# Designing a minibinder against glutaminyl-peptide cyclotransferase

The target is glutaminyl-peptide cyclotransferase from Bacteroidota.

Target sequence: MEYIDGYLYANQWQLPYILKIDPSNGQVVAKIDLTEVWNGIKQKDPHADVLNGIAYDPATKKIYVTGKWWPELYEVQFTK

Starting binder: VLFIIVRKYSIGSDDGGGDGDEEEETLRIQYKLAESMASQLSDEDYSFVSSRLKRIERQIESGNLSKARKRMKILFEIINMLQ

The two are predicted to dock like this:
């Protein structure tokens, strides 16, 4: 779970989504769909499993994601 | 919400050819991701992973990046097995 620009971002367990959560009321305000990323990594390495892991570096404002048995981690940027 | 992929980083590659600053940055990214992945484990398993991360952090701080990288690779394998 990471706090980015006033919102919380968390994995949805065993699904290819990252949830954007309003910390003031706990509501999910958006889902970031990583299905295509997950499908792409599984084509490269069939051992790759579910999306799991999000990290934010507040100094550089870079966001990173990975998953269970993934051979790679990804730097991503969220857009409007 | 939309997103773009900016860059990909290999996990577990034995590529000790980068400079010290770039290798340290990569290890610190992996540190943060390992904490995130471990936060969903049991309290006991999280405590084990956290203790190993502290050892790796000390190796990074002392400039022993080759050993830190090797230990991080093993730790990711352990985390994957515990999930």
């Amino acid at each position: 779970m990471e706090y980015i620009d006033g919102y919380l971002y968390a994995n949805q367990w065993q699904l290819p989504y990252i949830l954007k959560i309003d910390p003031s009321n706990g509501q999910v305000v958006a889902k970031i769909d990583l299905t295509e990323v997950w499908n792409g990594i599984k084509q490269k390495d069939p051992h790759a499993d579910v999306l799991n892991g999000i990290a934010y570096d507040p100094a550089t404002k870079k966001i990173y994601v990975t998953g269970k048995w993934w051979p790679e981690l990804y730097e991503v940027q969220f857009t409007k | 919400v939309l997103f773009i992929i900016v860059r990909k980083y290999s996990i577990g590659s034995d590529d000790g050819g980068g400079d010290g600053d770039e290798e340290e940055e990569t290890l610190r990214i992996q540190y943060k991701l390992a904490e995130s992945m471990a936060s969903q484990l049991s309290d006991e398993d999280y405590s084990f992973v956290s203790s190993r991360l502290k050892r790796i952090e000390r190796q990074i701080e002392s400039g022993n990046l080759s050993k830190a990288r090797k230990r991080m690779k093993i730790l990711f394998e352990i985390i994957n097995m515990l999930q």

Every structure and binding outcome here comes from computation, not from experiment.

## Design 1

Q: What does K8Y+I11A do to the starting binder's predicted binding?

A: It weakens it. On the binder's first strand, Tyr8 removes a like-charge pairing with target Lys44 and adds contact with Glu72. In the following loop, however, Ala11 loses isoleucine's packing against target Pro71 and Leu73, which may outweigh that relief. The starting binder remains the baseline, the best design so far.

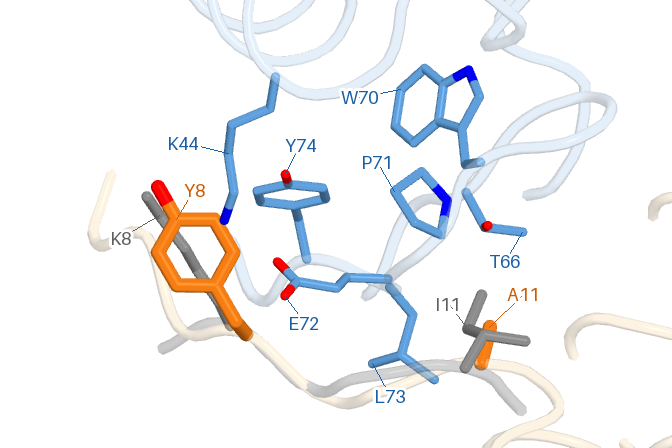
K8Y+I11A near target Lys44 and Pro71 to Tyr74, with old side chains gray, new ones orange and target residues blue. In every panel, a dashed line is a polar contact in that particular model; the text counts only contacts that most of the models share.

## Design 2

Q: Judge the L2N+F3A variant: does predicted binding drop?

A: No, it climbs. On the strand, Asn2 keeps its backbone bonding to target Thr79, while Ala3 retains Leu34 and Phe78 but gives up Ile32, Val37 and Val76. Binder Val1 gains a backbone hydrogen bond with target Asp33, so the strand may settle better with less bulk. Both replacements enter the baseline.

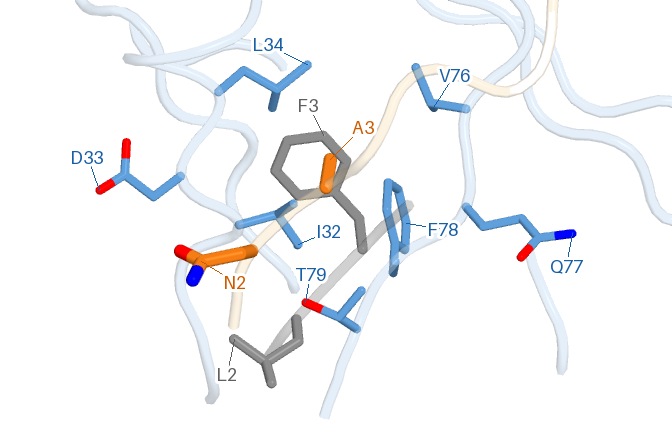
L2N+F3A beside target Ile32, Leu34, Phe78 and Thr79.

## Design 3

Q: Does V1I+I29L hold the target more tightly?

A: Seemingly not; its modelled grip loosens. Ile1 adds a backbone bond to target Lys31, and Leu29, in the first helix, touches target Tyr64 as isoleucine does. Binder Leu33 loses target Gly53 and Val65, hinting at a less snug helix. The baseline stays.

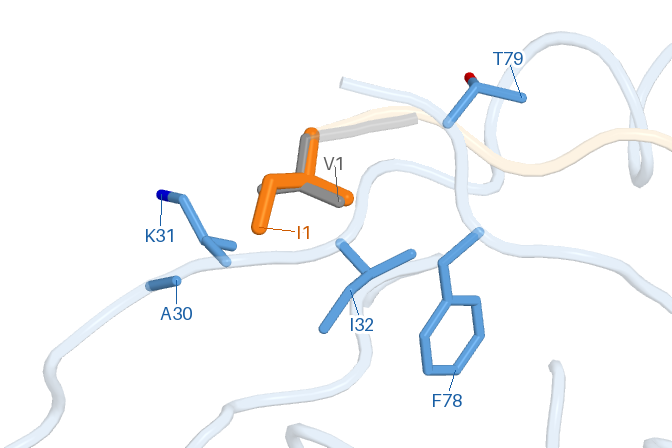
V1I near target Ala30, Lys31 and Ile32.

## Design 4

Q: What does I29Y+Q83A do to binding?

A: It weakens predicted binding. Tyr29 reaches target Leu73, but binder Tyr9 loses that same contact. At the binder's tail, Ala83 cannot make glutamine's hydrogen bond to target Asn52. Either loss could matter, and neither replacement is kept.

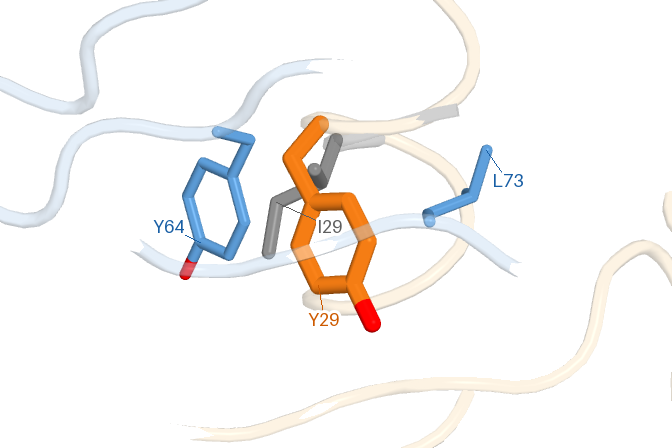
I29Y beside target Tyr64 and Leu73.

## Design 5

Q: Judge L33W+Q40L: does binding drop?

A: Yes, it drops sharply in the prediction. Leu33, in the first helix, nestles among target Gly53 to Ala55, Tyr64 to Thr66, and Leu73. Tryptophan keeps only Ala55, Thr66 and Leu73, suggesting that its rigid rings fit poorly. Farther along the helix, Leu40 loses glutamine's hydrogen bond to target Asn52 and finds no lasting partner. Both are discarded.

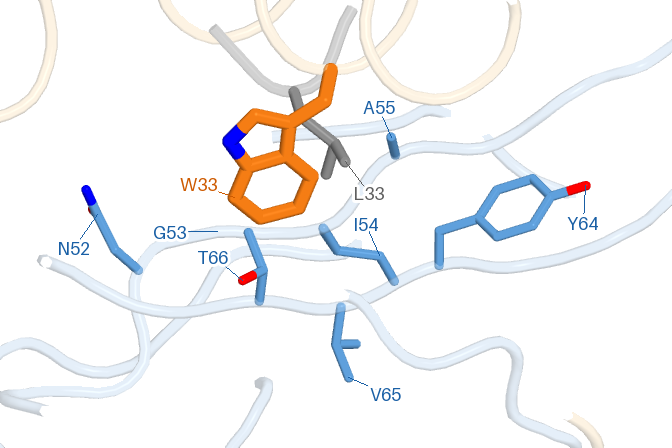
L33W among target Gly53 to Ala55 and Tyr64 to Thr66.

## Design 6

Q: Does R7F+Q83H grip the target more tightly?

A: Seemingly not; its computed hold loosens. Phe7 removes a positive charge near target Lys62 but stops packing against Glu75, although the backbone bond survives. His83 touches target Trp13 and forfeits the Asn52 hydrogen bond. These trades appear unfavorable together, and the baseline stands.

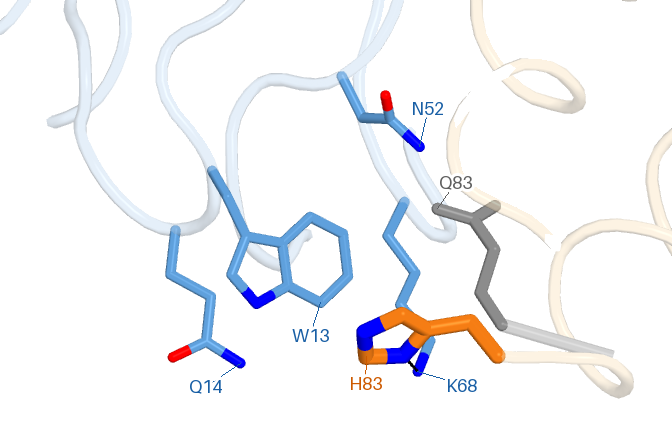
Q83H near target Trp13, Asn52 and Lys68.

## Design 7

Q: What does A3L+L33F do to predicted binding?

A: It weakens it. Leu3 regains target Ile32 and Val76, but binder Val1 loses its backbone bond to target Asp33. Phe33 keeps most of leucine's neighbors yet misses target Leu73. Added bulk at either site may disturb the fit, and neither replacement is retained.

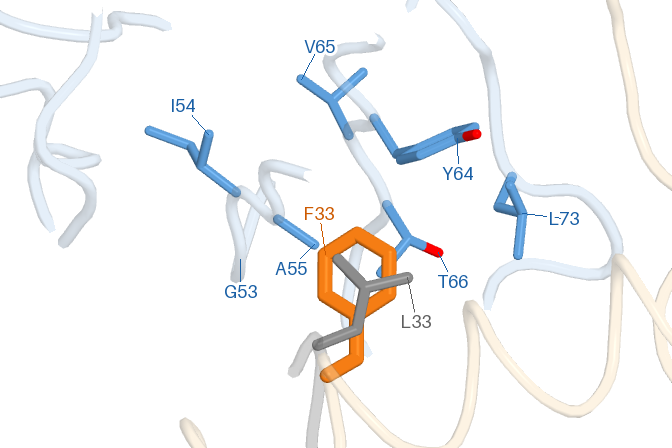
L33F among target Ile54, Ala55, Tyr64, Thr66 and Leu73.

## Design 8

Q: Judge I11Y+E25F: does binding drop?

A: No, predicted binding holds steady. Tyr11 preserves the loop's packing and adds a hydrogen bond to target Thr66. In the first helix, Phe25 removes a negative charge near target Asp57 and meets Tyr64, which binder Leu33 stops touching. Gains and losses may cancel, and the baseline is unchanged.

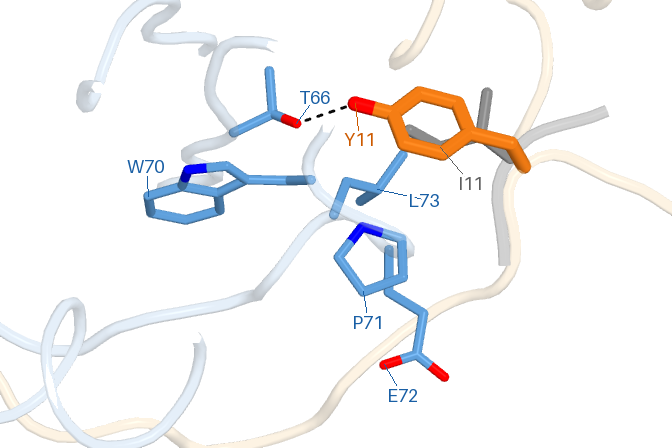
I11Y near target Thr66, Pro71, Glu72 and Leu73.

## Design 9

Q: Does V6I+R7H+L33Y+M81H hold on more tightly?

A: Seemingly not; its predicted grip loosens greatly. Binder Ile6, His7 and His81 keep their predecessors' packing. Tyr33 bonds to the backbone of target Thr66 but abandons Ile54, Tyr64 and Val65, while binder Met37 loses Thr66. The ring at position 33 is a plausible cause, though it is not tested alone. None is kept.

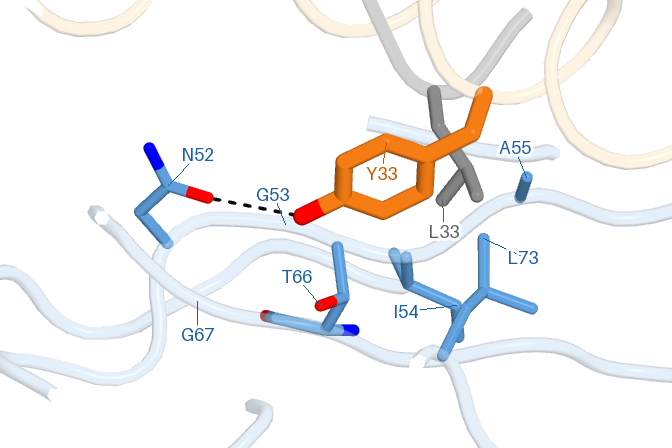
L33Y beside target Gly53, Ala55, Thr66 and Leu73.

## Design 10

Q: What does A3Y+R7N+I29M+Q83Y do to binding?

A: Computed binding weakens. Binder Tyr3 adds target Ile32 and Val37, Asn7 adds a hydrogen bond to target Glu75, Met29 reaches target Asp57, and Tyr83 still bonds to target Asn52. Yet binder Val1 again loses its bond to target Asp33, suggesting that bulk at position 3 unseats the strand's tip. The baseline stays.

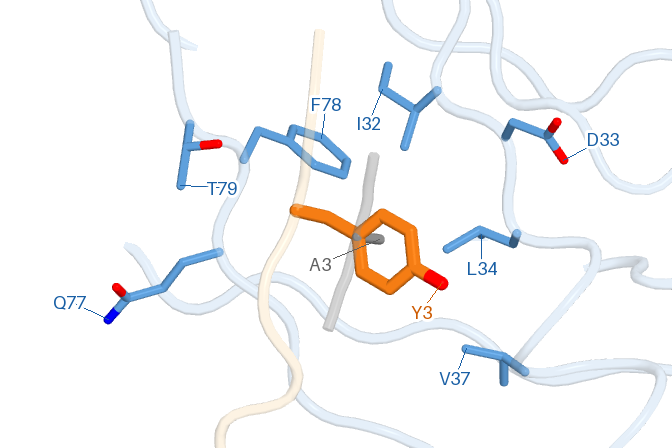
A3Y among target Ile32, Asp33, Leu34, Val37 and Phe78.

## Design 11

Q: Judge I29Y+Q83D: does predicted binding drop?

A: Yes, it drops. Tyr29 again gains target Leu73 as binder Tyr9 loses it. Asp83 rests against target Lys68, but despite their opposite charges, the hydrogen bonds to Lys68 and Asn52 disappear. Crowding or lost bonding could be responsible, and both replacements are dropped.

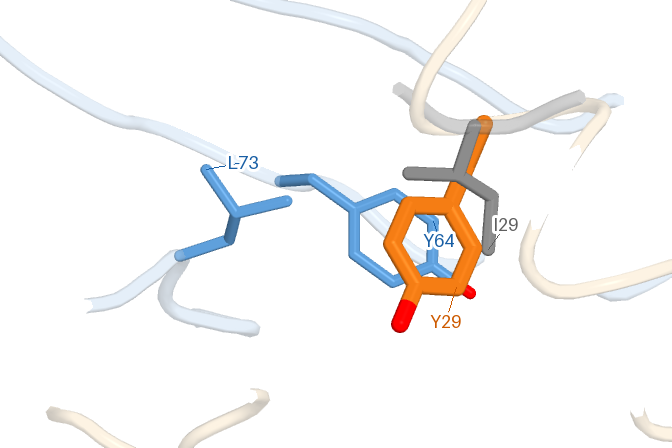
I29Y with target Tyr64 and Leu73.

## Design 12

Q: Does K32E+M37K hold the target more tightly?

A: Seemingly not; its modelled grip is far looser. In the first helix, Glu32 loses lysine's bond to the backbone of target Tyr56 and sits near the similarly charged Glu2. Lys37 bonds to target Asn52 and Gly67, but binder Gln40 loses its Asn52 bond. Repulsion and the cost of partly burying a charge may both contribute. Neither is kept.

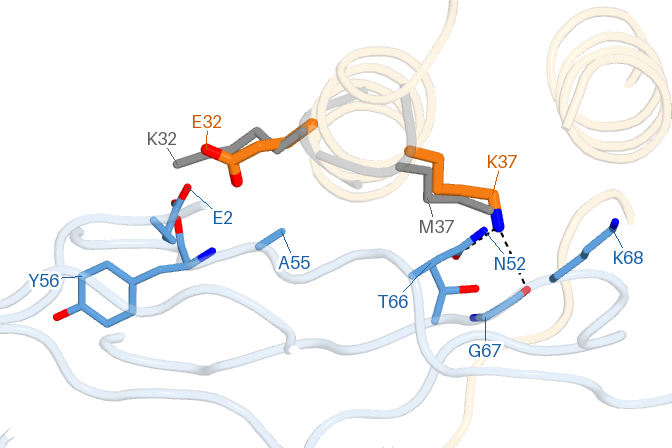
K32E+M37K near target Glu2, Asn52, Tyr56 and Gly67.

## Design 13

Q: What does V1M+Y9F do to binding?

A: It strengthens predicted binding. Binder Met1 adds a backbone bond with target Lys31, while Phe9 keeps its ring against target Tyr64 and Leu73 but loses the hydroxyl bond to Glu75. Ile1 makes the same Lys31 bond in the weaker design 3, so the contacts do not fully explain the gain. Both replacements join the baseline.

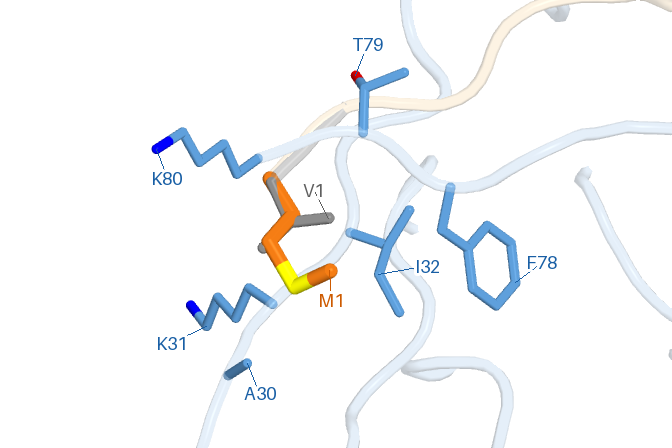
V1M beside target Ala30, Lys31, Ile32 and Thr79.

## Design 14

Q: Judge I4T+I11A: does binding drop?

A: Yes, it is predicted to drop. Both positions keep their backbone bonds, but Thr4 loses packing against target Gln77 and Thr79, and Ala11 against Pro71 and Glu72. A new salt bridge from binder Lys8 to target Glu72 apparently cannot replace that nonpolar coverage. The baseline stands.

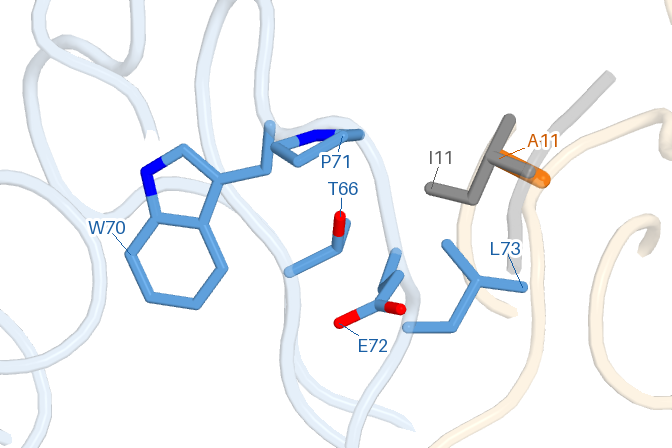
I11A near target Pro71, Glu72 and Leu73.

## Design 15

Q: Does M37F+N80Y hold on more tightly?

A: Seemingly not; its computed grip slackens. Phe37 adds target Asn52 and Gly53, while binder Leu33 loses Gly53 and Tyr64. In the third helix, Tyr80 bonds to the target backbone at Gly67 instead of Trp69. The larger rings may shift the helices, and neither is carried forward.

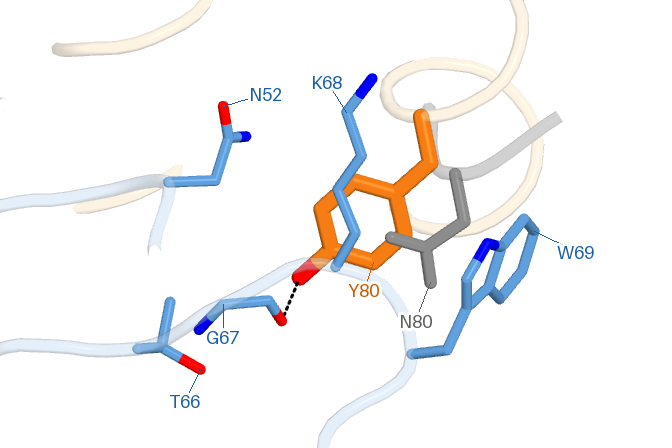
N80Y beside target Gly67, Lys68 and Trp69.

## Design 16

Q: What does I5V+V6L+F9Y+Q83S do to binding?

A: Nothing notable; predicted binding holds steady. On the strand, Val5 and Leu6 keep the same partners, as conservative replacements often do. Tyr9 restores the bond to target Glu75, while Ser83 loses the one to Asn52, possibly an even trade. The baseline is unchanged.

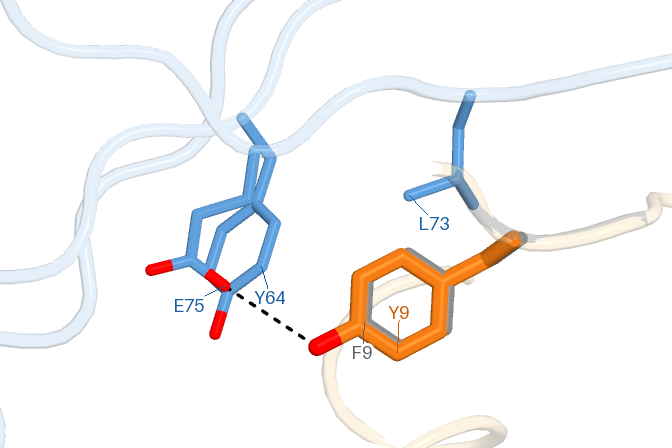
F9Y among target Tyr64, Leu73 and Glu75.

## Design 17

Q: Judge K32L+N80S: does predicted binding drop?

A: No, it climbs. Leu32 lies against target Asp57, whereas lysine touches Ala55. Ser80 gives up target Lys68 but preserves both packing and hydrogen bonding with Trp69. Other contacts come and go, with binder Gln83 losing its bond to target Asn52, so the cause is unclear. Both replacements enter the baseline.

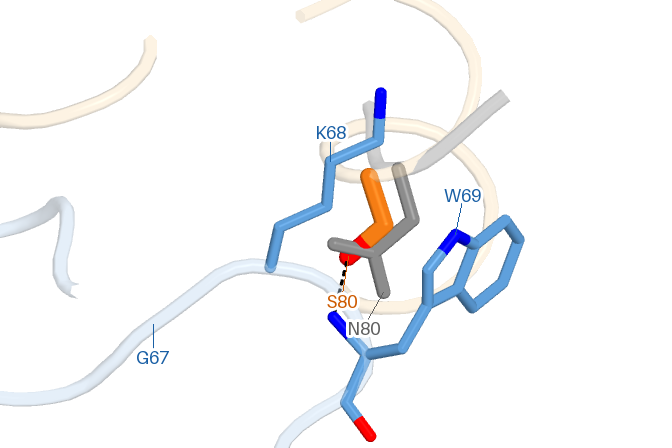
N80S near target Gly67, Lys68 and Trp69.

## Design 18

Q: Does F9Y+L33M+S36A+Q40E hold the target more tightly?

A: Seemingly yes, in the prediction. Tyr9 regains target Tyr64 and the Glu75 bond. Met33 keeps all of leucine's partners, probably because its flexible chain adapts to the site. Ala36 trades a bond to target Ile54 for packing against Ala55, and Glu40 bonds to the backbone of target Met1, which glutamine only grazes. No replacement can be credited alone, and all are kept.

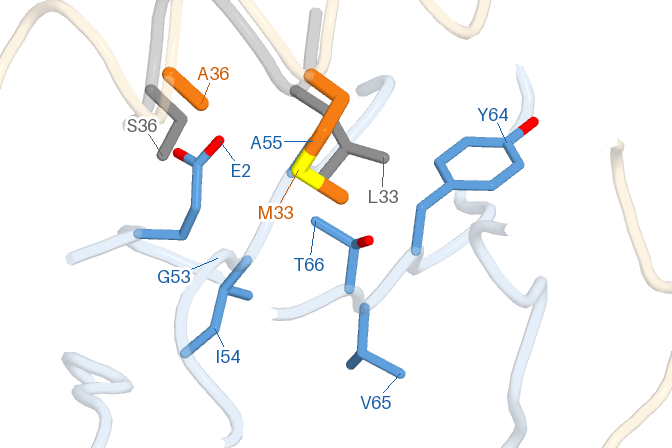
L33M+S36A among target Gly53 to Ala55 and Tyr64 to Thr66.

## What this target wants from a binder

Design 18 is the best overall, with far stronger predicted binding than the start. It carries V1M+L2N+F3A+K32L+L33M+S36A+Q40E+N80S, with position 9 back at tyrosine.

Final sequence: MNAIIVRKYSIGSDDGGGDGDEEEETLRIQYLMAEAMASELSDEDYSFVSSRLKRIERQIESGNLSKARKRMKILFEIISMLQ

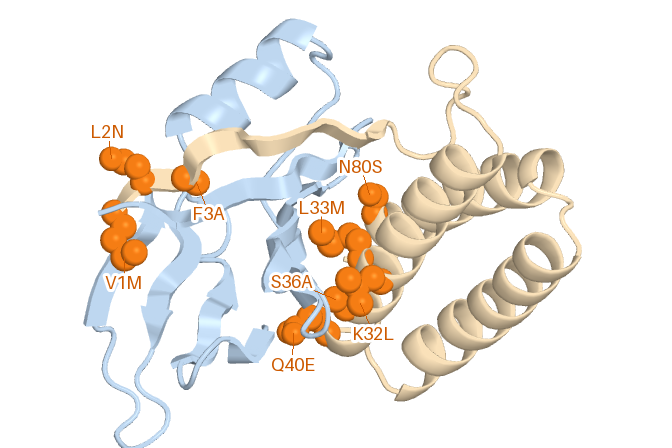
The final complex, with the target pale blue, the binder pale orange and side chains that differ from the start as orange spheres.

The predictions favor a binder strand whose backbone pairs with target Leu73 to Thr79 and whose tip reaches Lys31 and Asp33. Methionine at binder position 1, asparagine at 2 and a small alanine at 3 suit this arrangement. Aliphatic side chains suit positions 4 to 6, and either tyrosine or phenylalanine serves at 9. Position 11 appears to need enough bulk to cover target Pro71 and Glu72.

In the first helix, the predictions favor leucine or methionine at position 33, the center of the packing, flanked by Ile29 and Met37. Binder Leu32, Ala36 and Glu40 all arrive in improved designs. Near the tail, serine or asparagine at 80 bonds to target Trp69, and Gln83 holds target Lys68.

The predictions disfavor designs with aromatic rings at binder position 33, bulk at 3, alanine at 11, tyrosine at 29, or Glu32 paired with Lys37. Because every design combines replacements, these preferences are inferences. A new contact is best judged together with what its neighbors lose.